# Fitting a minibinder to the helices of DivIVA

A helical surface that mixes oily, polar and charged side chains poses a chemical problem: a partner must displace water from it while making up for the hydrogen bonds that water provided. The site here is such a surface, on the DivIVA protein of Streptococcus suis, and the partner is a 64-residue minibinder with two helices. Every structure is predicted, and every verdict on binding is computed from those structures rather than measured.

Target sequence: MRKSLFGYHSRDVDQQVEMLEKEVRELRRQCLEQEGLISDLKEQLRRAKMEEDLIKEAIVDAKHLSKRLVQEAKEQATEIIYDAEKQITDQFDQFDRTMTTLNGLKDKVLAQKDDLTKELNDTLDRYKRVINEEDSQNFQLIDEAMEDTIQQSEEIVKASKQVIFLPKVKDDHDEVAILGVDDDIPVYSFQ

Starting binder: SEKEEFIKALDNHIENYEQTIKVAEEAMKSPQATEEQRKKLEELAKLLKDSIENLKKIKEALKS

Backbone model:
């Protein structure tokens, strides 16, 4: 700007005022445009934030669902193991009842050994008295069969006692107890 | 008759042996039975069956 005394300076001022007014109008137009852009960006940010919050909520829900599914799977596995252990215990109890019944029948066989032996010998002696007059060959066959039966009764007693004295395996129950390791399943986490 | 009483006694022994065989065979079928237990139960059942056969021979010979 040239400084001039009076008139010259006054006309330059008027032109500068007009230029400044034009600049102010353009700056106001740009401010309105920028205010519009800021409003649009704030709306985009609000929508992005809302979308981000929905995603975070979905991730939290998925995490809770995953933990519930793992817990339910552990509970089902525990129930299956418990049911299997009970079934094995019930089968073992049934076998024990069968062996107890067999032991009672064995005691009956043991008690009958002496009675059977006596009955066979007494009958053989009476049969000898009758048969010695008529048929010695049939007597030999009966005598052999009776003697074999007496010897068999002794073997049956021995075999029956061996069934009772067989060691009962308790390891089946102990082996089932080894199966329950629940903590090895990794926890899935999105943290 | 003494003969008839003795034959009835033999039949009672046979029936007791047959019942013992049935329970032994049931025990052998159990999943809880060990192989050693099955072997001993099978041996017992065989001895009882052989004895039943001889008792039946005695009974048949007495009837003839």
């Amino acid at each position: 700007m040239r400084k001039s005394l009076f008139g010259y300076h006054s006309r330059d001022v008027d032109q500068q005022v007009e230029m400044l007014e034009k600049e102010v109008r353009e700056l106001r137009r740009q401010c309105l445009e920028q205010e519009g852009l800021i409003s649009d960006l704030k709306e985009q940010l609000r929508r992005a934030k809302m979308e981000e919050d929905l995603i975070k909520e979905a991730i939290v829900d998925a995490k809770h669902l995953s933990k519930r599914l793992v817990q339910e799977a552990k509970e089902q596995a525990t129930e299956i193991i418990y049911d299997a252990e009970k079934q094995i215990t019930d089968q073992f109890d049934q076998f024990d009842r069968t062996m107890t019944t067999l032991n009672g029948l064995k005691d009956k066989v043991l008690a009958q050994k002496d009675d059977l032996t006596k009955e066979l010998n007494d009958t053989l002696d009476r049969y000898k008295r009758v048969i010695n007059e008529e048929d010695s060959q049939n007597f030999q066959l009966i005598d052999e069969a009776m003697e074999d039966t007496i010897q068999q009764s002794e073997e049956i007693v021995k075999a029956s006692k061996q069934v009772i004295f067989l060691p009962k395996v308790k390891d089946d129950h102990d082996e089932v107890a080894i199966l329950g390791v629940d903590d090895d399943i990794p926890v899935y986490s999105f943290q | 008759s003494e003969k008839e009483e003795f034959i009835k006694a033999l039949d009672n022994h046979i029936e007791n042996y047959e019942q013992t065989i049935k329970v032994a065979e049931e025990a052998m079928k159990s999943p809880q039975a060990t192989e050693e237990q099955r072997k001993k139960l099978e041996e017992l059942a065989k001895l009882l069956k052989d004895s039943i056969e001889n008792l039946k021979k005695i009974k048949e010979a007495l009837k003839s």

Changes are always made in the binder. Each mutant is built from and compared with the reference, meaning the best design so far. The first reference is the starting binder, which has no reliable predicted position on the target.

## 1. Positions 26 and 54

Q: What is the predicted binding consequence of valine in place of Glu26 and isoleucine in place of Asn54?

A: Reduced binding is predicted, so the starting binder remains the reference. The changes swap a polar side chain for a hydrophobic one on each helix. Neither design docks convincingly, so no contacts can explain the result.

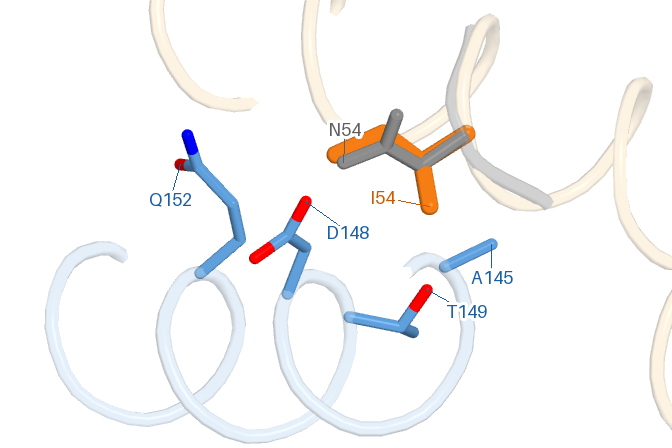
Isoleucine in place of Asn54, with the old side chain gray, the new one orange, and target Ala145, Asp148, Thr149 and Gln152 blue. Throughout, dashed lines are the polar contacts of just the one model drawn; a bond that most other predictions lack is treated as absent in the text.

## 2. Positions 6 and 44

Q: Do leucine in place of Phe6 and alanine in place of Leu44 weaken or strengthen the modelled grip?

A: They weaken it in the model, and are dropped. Both remove hydrophobic bulk, one from each helix, but the binder's placement is still too uncertain to suggest a cause.

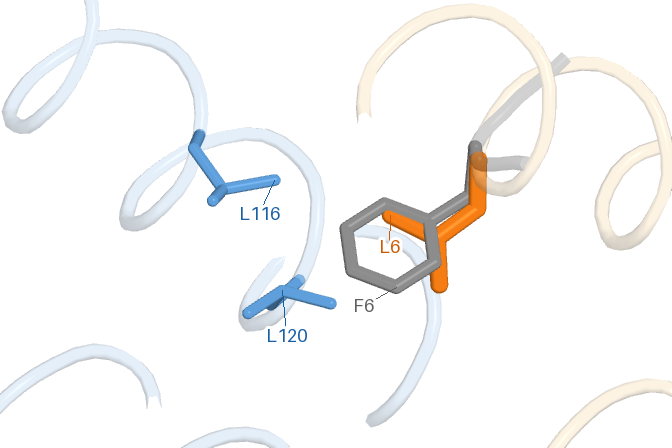
Leucine in place of Phe6 near target Leu116 and Leu120, with the old binder laid onto the new pose.

## 3. Positions 26 and 50

Q: Is predicted binding enhanced by arginine in place of Glu26 and leucine in place of Asp50?

A: No, it is predicted to diminish. The binder loses two acids and gains a positive charge, again with no dependable interface to interpret. The reference stands.

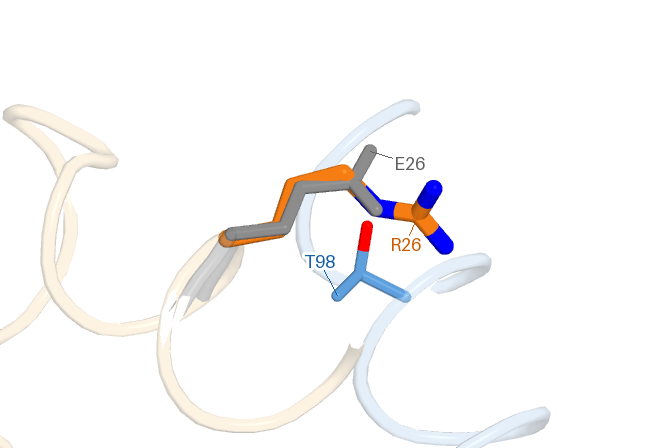
Arginine in place of Glu26, with target Thr98.

## 4. Position 62

Q: If we introduce alanine in place of Leu62, should we expect the binder to improve?

A: Yes, a large improvement is expected, and this mutant becomes the reference. The binder now takes a well-defined position, with the backbone of Ala62, near the end of helix 2, hydrogen bonding to target Tyr127. Leucine has the same backbone groups, so a plausible inference is that its larger side chain obstructs this approach. Alanine leaves room and still suits a helix.

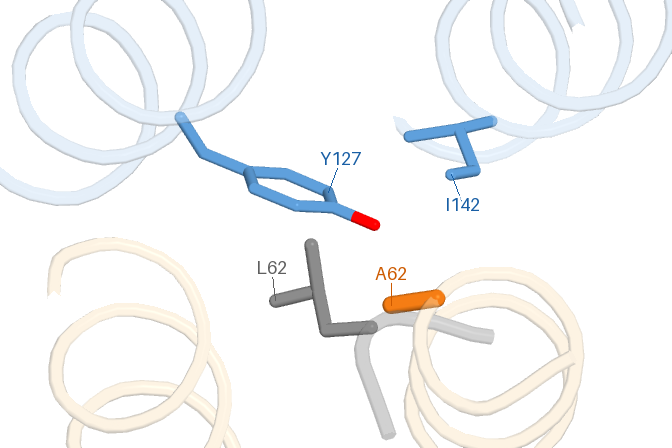
Alanine in place of Leu62, with target Tyr127 and Ile142.

## 5. Positions 27 and 47

Q: What do glutamine in place of Ala27 and tryptophan in place of Leu47 mean for computed binding?

A: Computed binding is greatly reduced, and neither change is kept. In the reference, Ala27 on helix 1 only grazes target Phe95, Thr98 and Met99, while Leu47 on helix 2 rests against target Glu155 and Ile156. The mutant has no reliable placement. Tryptophan may be too bulky, or glutamine too polar for its neighbours, but the two effects cannot be separated.

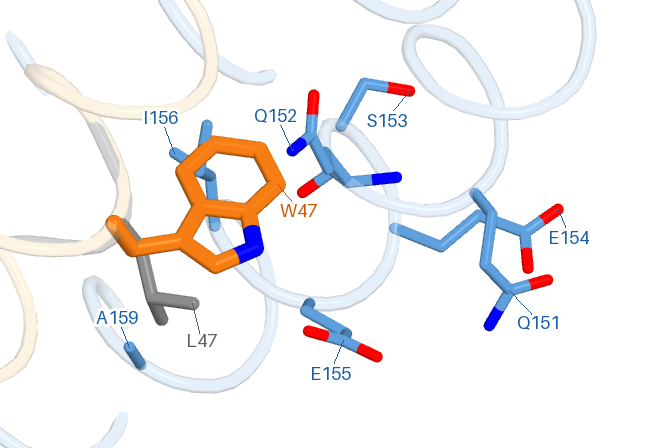
Tryptophan in place of Leu47 near target Gln152, Glu155, Ile156 and Ala159, with the mutant laid onto the earlier pose.

## 6. Positions 32 and 51

Q: Is the predicted grip weaker or stronger with glutamate in place of Gln32 and phenylalanine in place of Ser51?

A: It is predicted to be far weaker, so the reference stays. Gln32, in the binder's loop, hydrogen bonds to target Gln91 and lies against Phe92 and Phe95. Ser51, on helix 2, meets target Gln152. Docking becomes uncertain in the mutant, perhaps because a charge sits poorly beside aromatic rings, or because phenylalanine cannot fit where serine does.

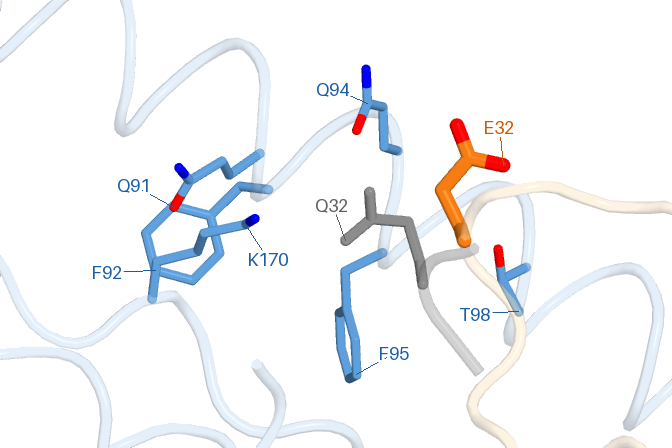
Glutamate in place of Gln32, with target Gln91, Phe92 and Phe95.

## 7. Positions 6 and 16

Q: Do isoleucine in place of Phe6 and tyrosine in place of Asn16 enhance modelled binding?

A: No, modelled binding diminishes, and both helix 1 changes are dropped. Phe6 covers target Leu120, Thr123 and Leu124, whereas isoleucine meets Thr123, Arg126 and Tyr127. Asn16 touches target Gln112, whereas tyrosine lies against Lys108, Val109 and Leu116 and hydrogen bonds to the backbone of the first two.

The whole binder shifts. It gains contacts, including Lys3 with target Val130, but Glu2 and Lys3 leave target Tyr127 and His13 leaves target Gln112. The new interactions apparently do not repay those lost.

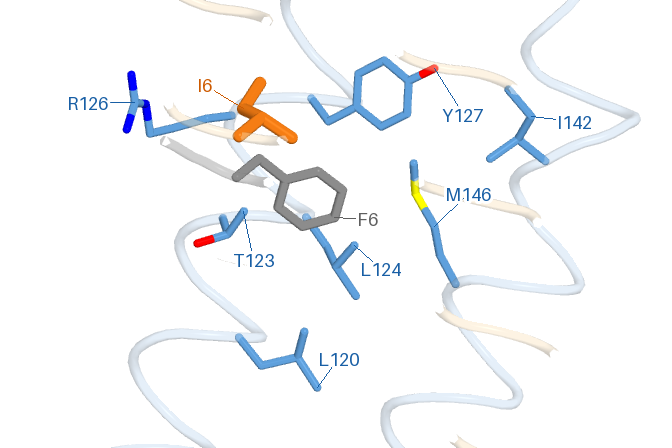
Isoleucine in place of Phe6, with target Leu120, Thr123, Leu124, Arg126 and Tyr127.

## 8. Position 58

Q: Should we expect an improvement from leucine in place of Ile58?

A: No, expect a steep decline. Ile58, on helix 2, nestles against target Ile142, Ala145 and Met146, and the mutant loses its defined position. The two side chains are equal in size but branch at different carbons, which suggests that this hydrophobic patch is sensitive to shape. Isoleucine stays.

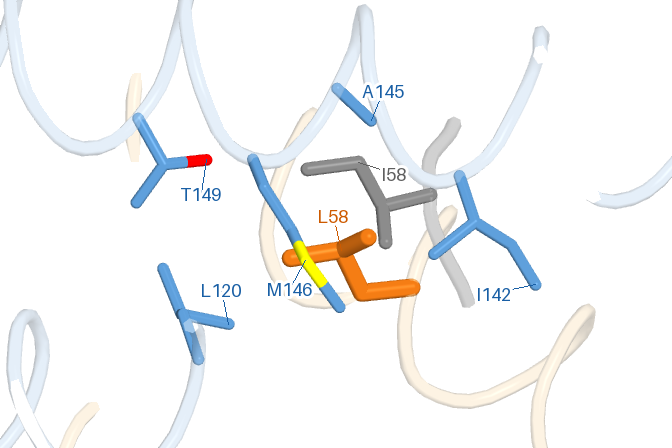
Leucine in place of Ile58, with target Ile142, Ala145 and Met146.

## 9. Positions 3 and 17

Q: How does predicted binding respond to valine in place of Lys3 and leucine in place of Tyr17?

A: Predicted binding falls sharply, and the reference is retained. Along helix 1, Lys3 leans on target Tyr127, and Tyr17 spans target Gln112 and Ile156. The mutant cannot be placed with confidence. Shorter side chains may fail to reach these partners, though this pair alone cannot show which change matters.

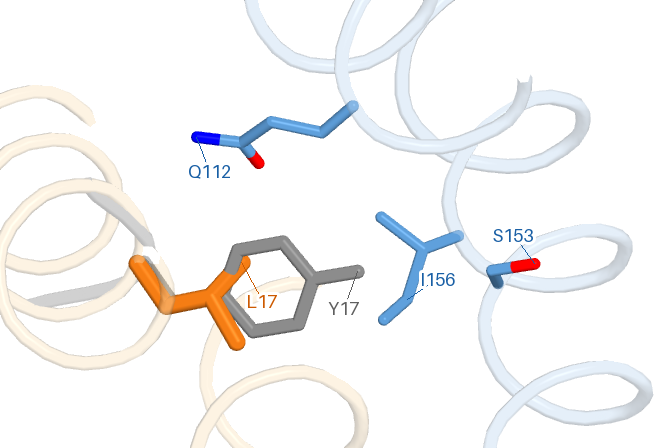
Leucine in place of Tyr17 near target Gln112, Ser153 and Ile156, with the mutant laid onto the earlier pose.

## 10. Position 2

Q: Does lysine in place of Glu2 loosen or tighten the computed grip?

A: It loosens the computed grip greatly. Glu2, at the start of helix 1, forms a salt bridge with target Arg126 and also touches Tyr127 and Val130. Lysine probably turns that attraction into repulsion, and no convincing docking remains. Glutamate is kept.

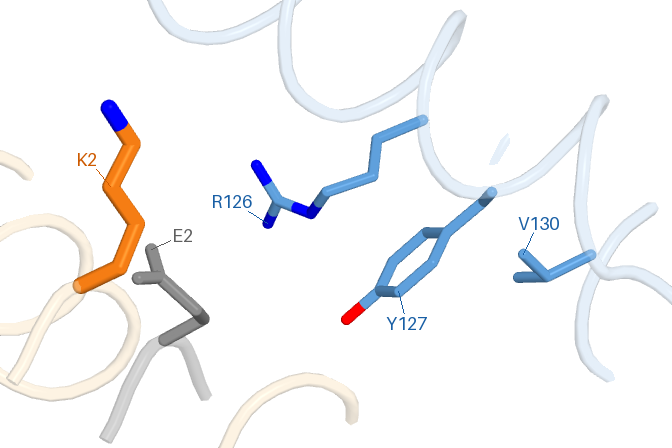
Lysine in place of Glu2, with target Arg126, Tyr127 and Val130.

## 11. Positions 9 and 55

Q: Is binding predicted to be enhanced by glycine in place of Ala9 and histidine in place of Leu55?

A: No, it is predicted to be much diminished, and both are dropped. Ala9 just brushes target Leu120, and Leu55 sits against target Thr149. The mutant's position is unresolved. Flexible glycine could destabilise helix 1, and polar histidine could spoil the packing of helix 2.

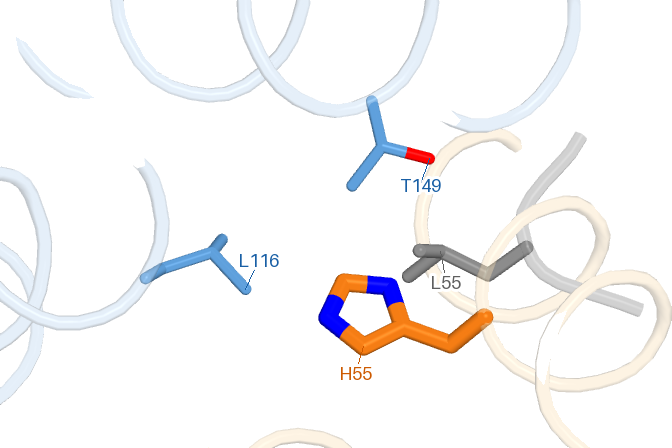
Histidine in place of Leu55, with target Leu116 and Thr149.

## 12. Position 3

Q: If we introduce only valine in place of Lys3, should we expect a better binder?

A: No, expect a large decline, so lysine stays. This change alone is enough to unsettle the docking, which means mutant 9 says little about leucine at position 17. Lysine's long chain may lie against target Tyr127 in a way that valine cannot, and valine is also a poorer helix former.

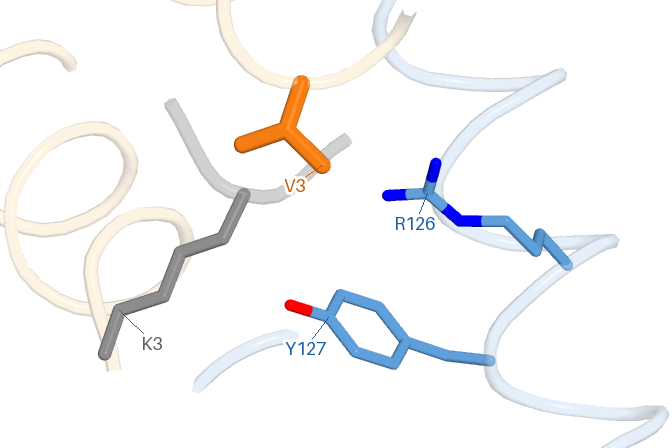
Valine in place of Lys3, with target Arg126 and Tyr127.

## 13. Positions 10 and 13

Q: What is the modelled consequence of phenylalanine in place of both Leu10 and His13?

A: Modelled binding is greatly reduced, and the reference stands. Both original helix 1 residues touch target Leu120, and His13 also meets target Gln112, Asp115 and Leu116. The mutant finds no dependable position. The larger rings may crowd this stretch, or its polar residues may favor histidine, but neither change is tested alone.

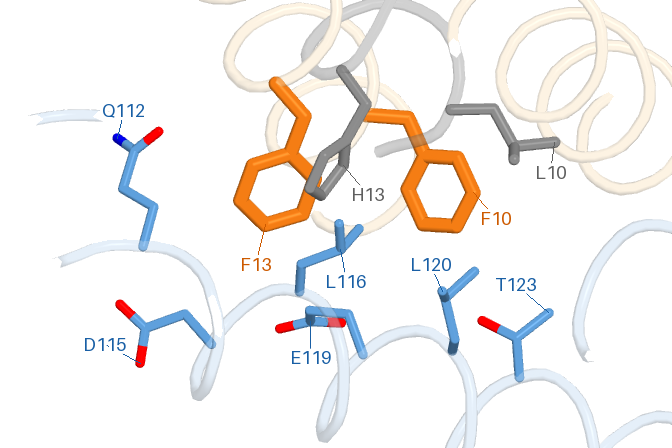
Phenylalanine in place of His13 and Leu10, with target Gln112, Asp115, Leu116 and Leu120.

## 14. Positions 17 and 51

Q: Does alanine in place of both Tyr17 and Ser51 weaken or strengthen the predicted grip?

A: It weakens the predicted grip severely, and neither change is kept. Docking is again uncertain. Removing the ring that meets target Gln112 and Ile156 could leave a gap, although altering serine's contact with target Gln152 may also contribute.

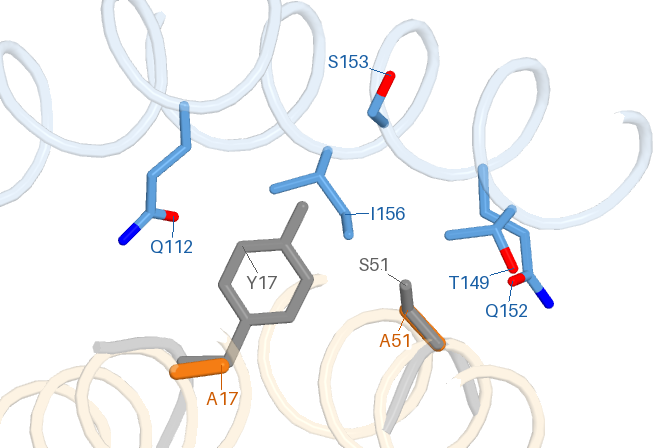
Alanine in place of Tyr17 and Ser51 near target Gln112, Gln152 and Ile156, with the mutant laid onto the earlier pose.

## 15. Positions 19 and 27

Q: Is computed binding enhanced by glutamate in place of Gln19 and leucine in place of Ala27?

A: Yes, computed binding is enhanced, and both helix 1 changes join Ala62 in the reference. Gln19 rests on target Leu105, whereas glutamate forms a salt bridge with target Lys108. Leucine turns alanine's glancing contact into packing against target Thr101 and Leu102.

Elsewhere, Phe6 reaches target Tyr127, and Ser30 and the Pro31 backbone hydrogen bond to target Thr98 and Lys168 respectively, while Val23 and Ser30 give up some packing. Charge pairing and fuller hydrophobic cover are both plausible contributors.

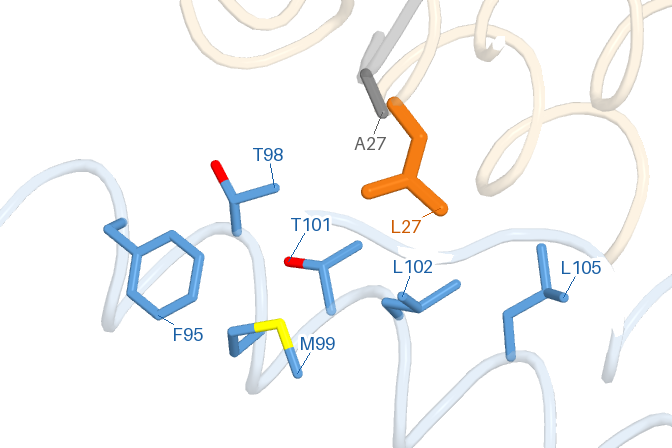
Leucine in place of Ala27, with target Phe95, Thr98, Met99, Thr101 and Leu102.

## 16. Positions 20 and 61

Q: With aspartate in place of Thr20 and leucine in place of Ala61, should we expect the binder to improve?

A: Yes, improvement is expected, and this mutant becomes the reference. On helix 1, aspartate preserves threonine's contact with target Leu105 and hydrogen bond to Gln112, and adds a salt bridge to Lys108. On helix 2, leucine loses alanine's backbone hydrogen bond to target Asn138 but covers Leu141 as well as Ile142.

Binder Gln37 also gains packing against target Ile164, while Asn16, Pro31 and Leu44 lose contacts. Each change appears to match its surroundings, so neither can take sole credit.

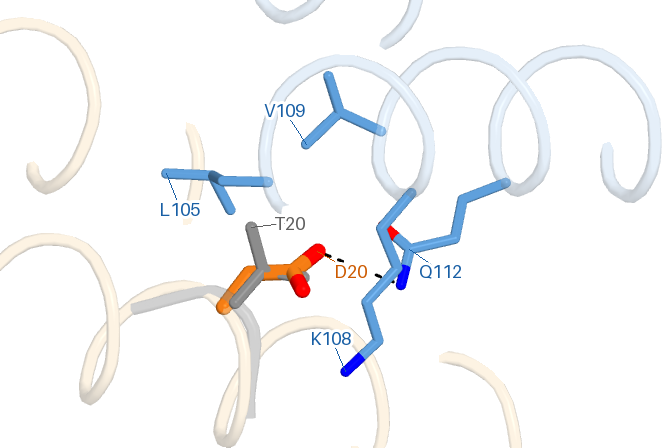
Aspartate in place of Thr20, with target Leu105, Lys108, Val109 and Gln112.

## 17. Position 12

Q: What does arginine in place of Asn12 do to predicted binding?

A: Predicted binding is essentially unaltered, so asparagine stays. Asn12, on helix 1, has no lasting target partner, whereas arginine forms salt bridges with target Asp115 and Glu119. Other contacts appear too, but Phe6 leaves target Leu120 and Lys40 loses its hydrogen bond to the backbone of target Gln162. Gains and losses may cancel, and salt bridges often add little where water competes for the charges.

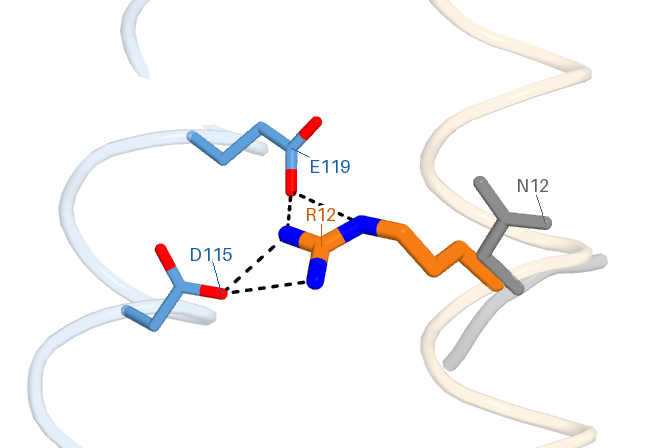
Arginine in place of Asn12, with target Asp115 and Glu119.

## What this target wants

The best design is mutant 16, carrying Glu19, Asp20, Leu27, Leu61 and Ala62. It has a confidently modelled interface and is predicted to bind far better than the starting binder.

Final binder: SEKEEFIKALDNHIENYEEDIKVAEELMKSPQATEEQRKKLEELAKLLKDSIENLKKIKELAKS

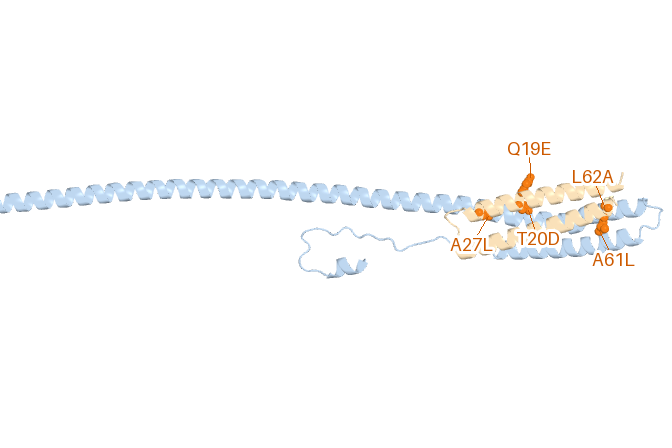
The whole final complex, with the target pale blue, the binder pale orange, and side chains that differ from the start as orange spheres.

The predictions favor hydrophobic contact along both binder helices. On helix 1, Phe6 and Leu10 cover the region around target Leu120, Tyr17 reaches target Ile156, and Leu27 meets target Leu102. On helix 2, Leu44, Leu47 and Leu48 gather around target Ile156, while Leu55, Ile58 and Leu61 follow the target from Thr149 to Leu141. Between the helices, Gln32 lies against target Phe95 and Phe165.

They also favor acids facing the target's positive charges: Glu2 opposite Arg126, and Glu19 and Asp20 opposite Lys108. Binder His13 supplies a hydrogen bond to target Asp115. The support for Glu19, Asp20, Leu27 and Leu61 comes only from paired changes.

Single changes give the clearest guidance, with the predictions favoring small alanine at binder position 62, an acid at 2, long-chained lysine at 3 and isoleucine at 58. They argue against reversing a paired charge or reshaping a side chain that already fits and, less directly, against adding bulky rings at established contacts. They give no reason to assume that an extra salt bridge will help.